# Shaping a minibinder against an Acidisoma histidine phosphatase

The target is a histidine phosphatase family protein from an unclassified Acidisoma, possibly just one domain of it: MFRYRSGLYAAEIHLGEAGLSPFRVALVRHPAVSGGDGRCYGRMDLPLASLDFSTIVAELSAFRGARVWSSPLTRCRRLAEALTPHPILDDRLLELSFGDWEGVLWDDVPRADLDRWALDLYGFAAPGGETGASLIARVTAFWRDLGEGSHIVVSHGGPLRVLIALAEGRPVDLANSAPRLGSVTVFAR

The starting binder has 63 residues: DDEDEMMEKLFRILRKIRKMLMRKVEKRRRNGENDDKSKKLEKLLDEVREVFYKVLIEIYMEN

The predicted pose of the binder on its target:
Amino acid sequence: MFRYRSGLYAAEIHLGEAGLSPFRVALVRHPAVSGGDGRCYGRMDLPLASLDFSTIVAELSAFRGARVWSSPLTRCRRLAEALTPHPILDDRLLELSFGDWEGVLWDDVPRADLDRWALDLYGFAAPGGETGASLIARVTAFWRDLGEGSHIVVSHGGPLRVLIALAEGRPVDLANSAPRLGSVTVFAR
Amino acid sequence: DDEDEMMEKLFRILRKIRKMLMRKVEKRRRNGENDDKSKKLEKLLDEVREVFYKVLIEIYMEN
Repeated sequence: MFRYRSGLYAAEIHLGEAGLSPFRVALVRHPAVSGGDGRCYGRMDLPLASLDFSTIVAELSAFRGARVWSSPLTRCRRLAEALTPHPILDDRLLELSFGDWEGVLWDDVPRADLDRWALDLYGFAAPGGETGASLIARVTAFWRDLGEGSHIVVSHGGPLRVLIALAEGRPVDLANSAPRLGSVTVFAR
Repeated sequence: DDEDEMMEKLFRILRKIRKMLMRKVEKRRRNGENDDKSKKLEKLLDEVREVFYKVLIEIYMEN
């Protein structure tokens, strides 16, 4: 599995070689939203700050004609619609549900909840929310269902932590940082 | 990148330190100890927990 980030690691991996692989995927994190500053938003359907996708679309030029998968949330779906007229919307690509924390400033999340979450990222669920284990299970199922060919997957920090680990053949670690907003991470096999 | 890797490592170190301090505080509480050392350990535990939460939030802030 070859990994590189567009713009920073272009020197040693030939894009044509990645394009000839029977399987390749571009993992894309949605760009910045409007109204989210400092808040937990999970499944809140916040709008994008900008609809100018020109940089991201240029980074994906080698994936023209690829099958496009997306979270149904607006911040992912709007980008996916700029890539193809009929993206495949898949609920398994939704962000972790943070339940009652959604809309709350991170600084205002109850400290007892944060302590429990930090000690068990996989088994804890915010009230009304989803466990990290549930996120891993549904995103792993999505990854297993990807067929051969070229794919673009537009999703969120939570699912991308899982997808990147799976693509790298590593155990999932929910304490790893997500890729940058608006970033493209490519794998080929 | 280096900053992301540092935050991930810091999270894991703080989790371990928090566990160690909690065990020591609980042992002293069970033994009925309420001397200056016990008070200092409880204050240190509170401070470590706050940094631990902030590191986790930083890892997730762009959510």

The binder lays two helices and a short tail across the site. Its first helix meets the target's loop around N176, its second meets W106 and the helix from R111 to L119, and its tail reaches R29. All structures and outcomes here are computed, and none has been tested in the laboratory.

We compare each variant with the baseline, the best design up to that point. Edited positions always belong to the binder.

## The second helix and the tail

We begin with F to M at position 52 and Y to R at position 53. F52 rests on target A118 and L119, and Y53 on target R111 and L114. The pair is predicted to be advantageous and becomes the baseline. M52 only grazes A118, while R53 keeps the packing and forms a salt bridge with target D115. That may help, although other salt bridges disappear and neither edit is tested alone.

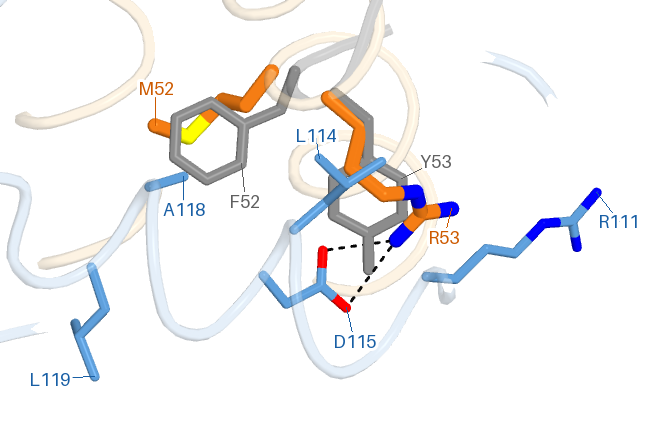
Y to R at 53 and F to M at 52 beside target R111, D115 and A118, with old side chains gray, new ones orange and target residues blue. Here and below, any dashes link polar atoms that lie close in one sampled model; the description keeps to bonds found in a majority of the models.

Next come Y to V at position 60 and N to S at position 63. Y60 packs against target W106, W117 and R161 and hydrogen-bonds to the L174 backbone; N63 touches target Y41, G42, E95 and F98. This ranks far worse and is dropped. Valine keeps the tryptophans but seems too short for R161 and L174, and S63 comes loose.

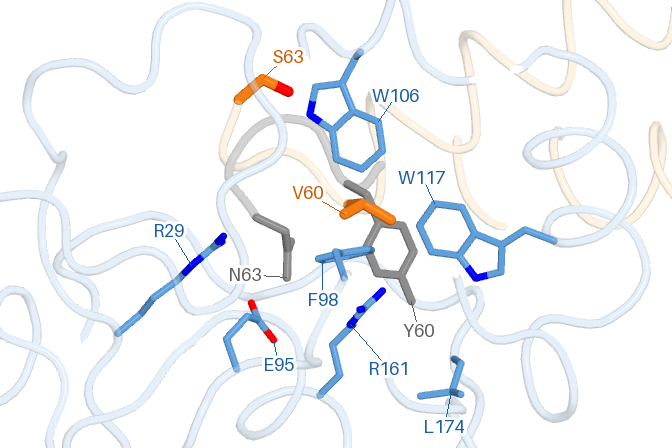
Y to V at 60 and N to S at 63, with target F98, W106, W117 and R161.

Now take R to K at position 53, E to Q at 62 and N to A at 63. R53 bridges to target D115, E62 bonds through its backbone to target R29 and Y41, and N63 to Y41 and G42. The predicted effect is negative, so the baseline stands. The bridge and the tail's hydrogen bonds vanish, and either loss could be responsible.

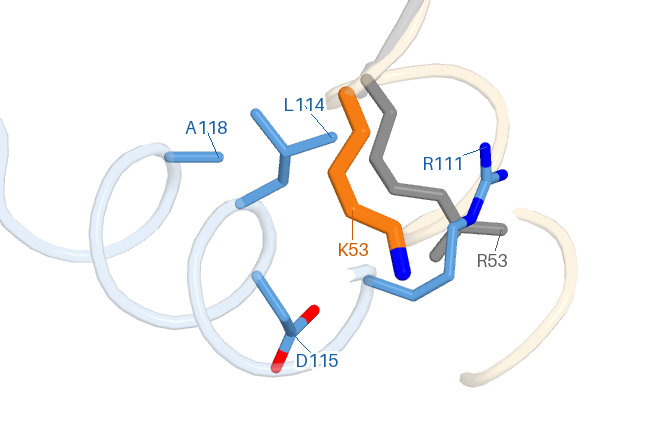
R to K at 53, with target R111, L114 and D115.

Another variant combines M to K at position 20, R to Q at 49 and N to S at 63. M20 has no lasting target contact, R49 leans on target D115, and N63 holds the target's Y41 loop and E95. It ranks better, and all three edits carry forward. S63 keeps the backbone bonds but loses E95, Q49 merely brushes D115, and K20 stays clear. These contacts don't explain the gain.

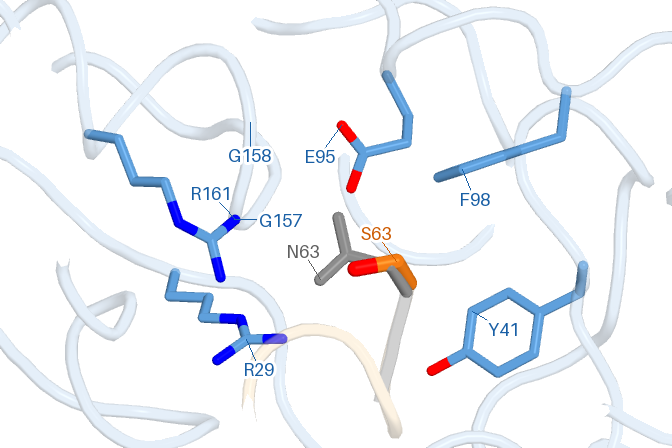
N to S at 63, with target Y41, E95 and F98.

## The first helix and the central contacts

Consider E to K at position 5, which makes no stable contact, and R to A at 18, which lies against target L119. This is expected to be a stronger binder and becomes the baseline. Neither new residue holds the target, but binder R15, K19 and M22 now pack on L119. Perhaps removing a bulky arginine lets the helix settle around that leucine, though the edit at 5 may contribute.

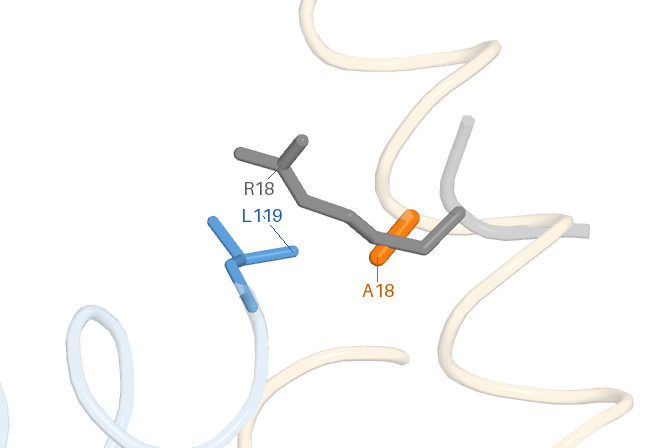
R to A at 18, with target L119.

Then we have E to H at position 8, M to H at 52 and Y to I at 60. E8 hydrogen-bonds to target S177, M52 touches A118, and Y60 spans the target's tryptophans and R161. The set is predicted to be very damaging and is discarded. H52 keeps its contact, but H8 loses S177 and I60 loses R161 and L174, suggesting that two polar anchors have gone.

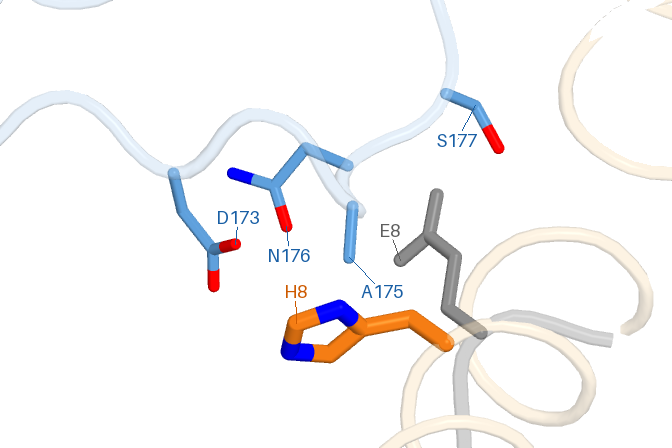
E to H at 8, with target A175, N176 and S177.

We try Q to N at position 49, beside target D115, with Y to D at 60, between target W106 and W117. The variant ranks far worse and is not kept. N49 still touches D115, but D60 retains only W117, and binder E62 releases target Y41. A short, charged side chain probably suits this aromatic pocket poorly.

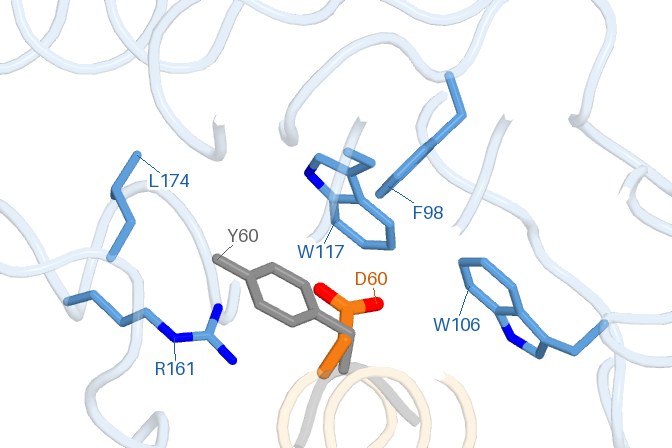
Y to D at 60, with target W106, W117 and R161.

## The tail and its neighbors

Here the edits are I to F at position 57, which touches target W106, and E to K at 62, which holds target R29, Y41 and L181. The predicted effect is strongly negative, and both are left behind. F57 still meets W106, but K62 detaches and binder S63 loses its backbone bonds. Repulsion between the lysine and target R29 is a plausible cause.

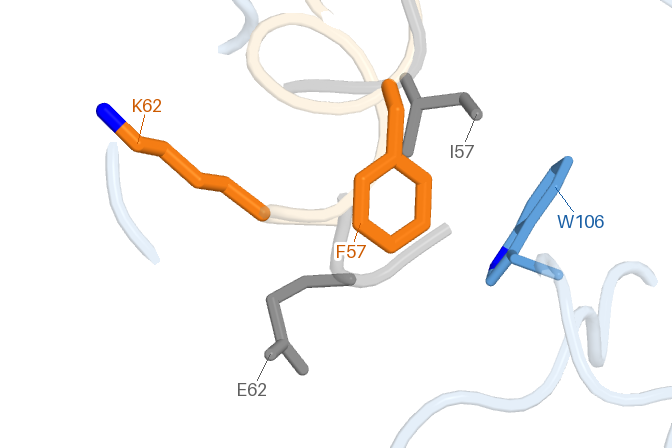
E to K at 62 and I to F at 57 with target W106, the old binder laid onto the new pose.

Two reversions follow, Q to R at position 49 and S to N at 63, which currently touch target D115 and the Y41 loop, respectively. They are predicted to be tolerated, ranking about level, so the baseline stays. R49 adds a salt bridge to D115, and N63 hydrogen-bonds to target E95 and R161. Extra polar bonds may only repay the cost of shedding water.

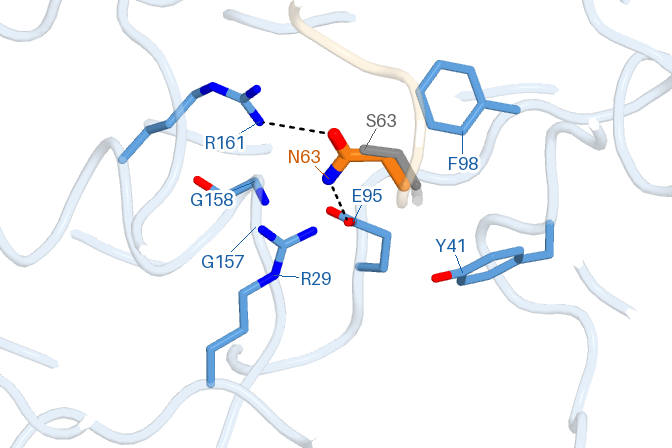
S to N at 63, with target Y41, E95 and R161.

Now come F to S at position 11, M to R at 52 and S to T at 63. F11 covers target A118 and A175, M52 touches A118, and S63 bonds to Y41 and G42. We expect a much weaker binder and drop it. R52 and T63 find new partners, but S11 hardly reaches A175, and binder R15 and K19 leave L119. Lost hydrophobic packing may outweigh the additions.

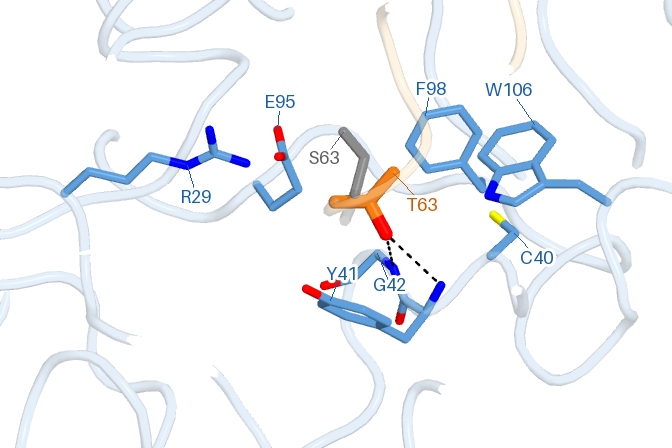
S to T at 63, with target Y41, G42, F98 and W106.

## The polar edges

Take D to A at position 1, which grazes target R180, and E to F at 8, bonded to target S177. This ranks worse and is set aside. A1 still grazes R180. F8 packs along the target loop but cannot hydrogen-bond to S177, and binder R12 loses its bond to N176. This edge seems to prefer a polar partner.

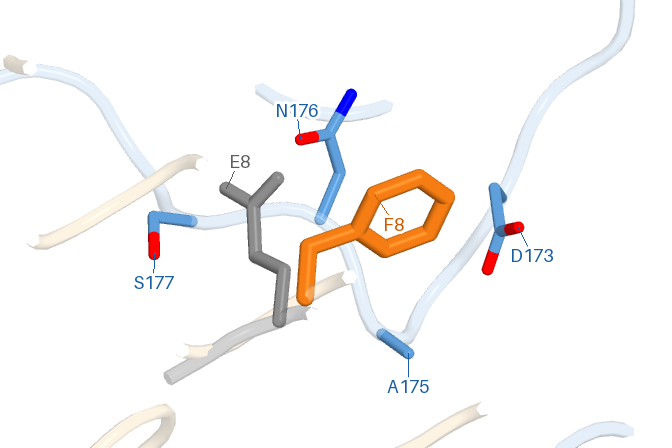
E to F at 8, with target D173, N176 and S177.

Next are R to K at position 12, K to P at 19 and R to E at 53. The old residues engage target D173, L119 and D115, respectively. The predicted effect is about neutral, and the baseline is unchanged. K12 and P19 keep those partners, while E53 bridges to target R111 instead. With opposite target charges side by side, position 53 can apparently pair with either.

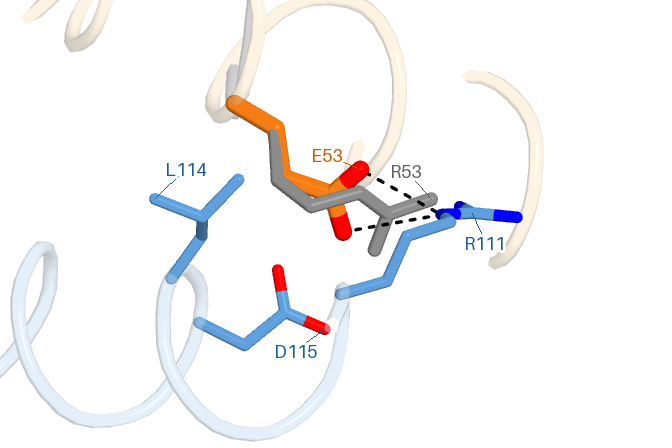
R to E at 53, with target R111, L114 and D115.

## Around the tryptophans

We pair E to V at position 8, the partner of target S177, with Y to P at 60, which lies against both target tryptophans. This is predicted to be severely damaging and is discarded. V8 loses the hydrogen bonds, and P60 touches only W117. Proline lacks the ring's reach and may also distort the helix end.

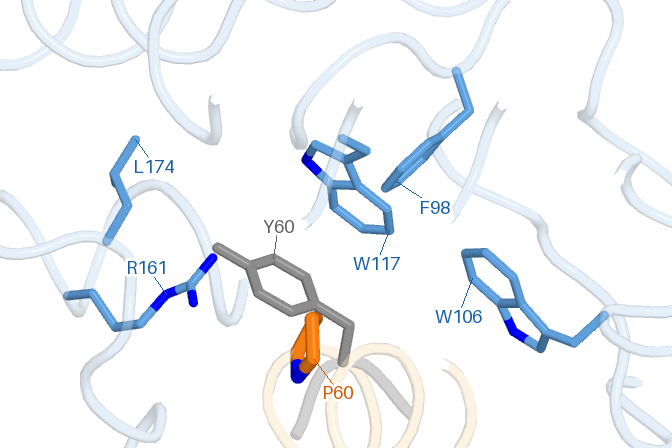
Y to P at 60, with target W106, W117 and R161.

Consider I to W at position 59, whose backbone bonds to target R161, and Y to E at 60, which packs on that arginine. The variant ranks worse and is not adopted. W59 meets the target's N176 loop, and E60 bridges to R161 but sits near target E95. That repulsion, along with lost tail bonds, may outweigh the bridge.

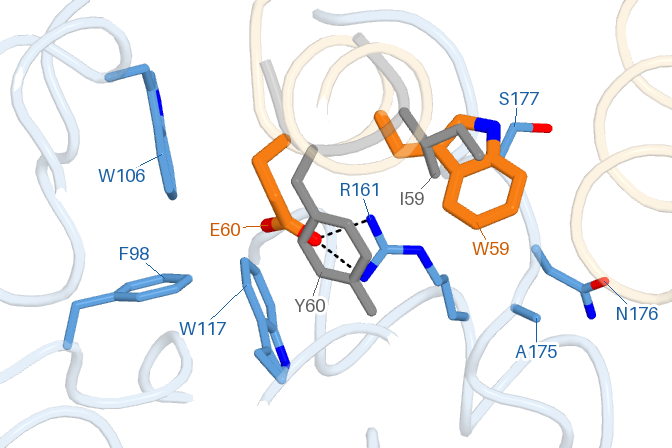
Y to E at 60 and I to W at 59, with target W117, R161 and N176.

Then come E to D at position 8, Q to M at 49 and Y to F at 60, whose old residues engage target S177, D115 and L174, respectively. A weaker binder is predicted, so the baseline holds. D8 and M49 keep their partners. F60 loses L174 and W106, and the tail loosens, hinting that tyrosine's hydroxyl helps position the ring.

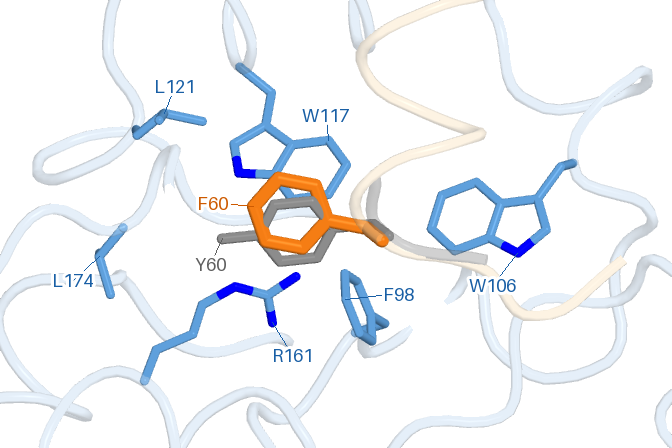
Y to F at 60, with target W106, W117, R161 and L174.

We turn to K to W at position 5, M to I at 52 and L to K at 56. K5 is free of the target, M52 touches target A118, and L56 packs on W117 and A118. This ranks far worse and is dropped. W5 stays free, I52 only skims A118, and K56 keeps leucine's partners. Placing a charge against that nonpolar surface is a likely cost.

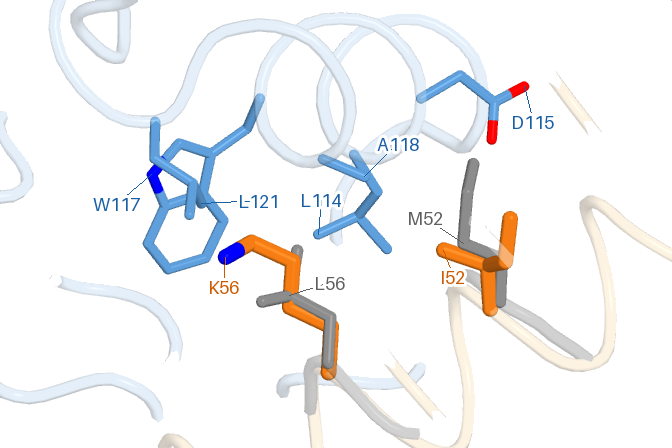
L to K at 56 and M to I at 52, with target W117 and A118.

## What this target wants

The best design comes from the fifth variant and ranks far above the start, with a confidently predicted interface: DDEDKMMEKLFRILRKIAKKLMRKVEKRRRNGENDDKSKKLEKLLDEVQEVMRKVLIEIYMES

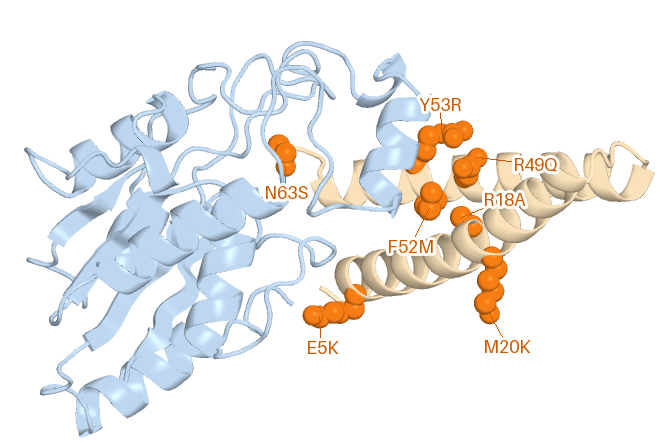
The final complex, with the target pale blue, the binder pale orange and side chains that differ from the start as orange spheres.

Since edits always come in groups, preferences at single positions are inferences. The predictions favor tyrosine at binder position 60, packed against target W106, W117 and R161 and bonded to L174; every variant replacing it ranks lower. They also favor nonpolar side chains at 11, 52 and 56 around target A118, and a small residue at 18, with its neighbors covering L119.

At the edges, they favor glutamate at binder position 8 for target S177, a positive residue at 12 for D173, and arginine or glutamate at 53. The tail does best with glutamate at 62 and serine or asparagine at 63, keeping its backbone bonded to the target's Y41 loop.

The predictions argue against a charge at 56, a small polar residue at 11, lysine at 62 and nonpolar residues at 8. Added contacts alone are no promise of a better rank.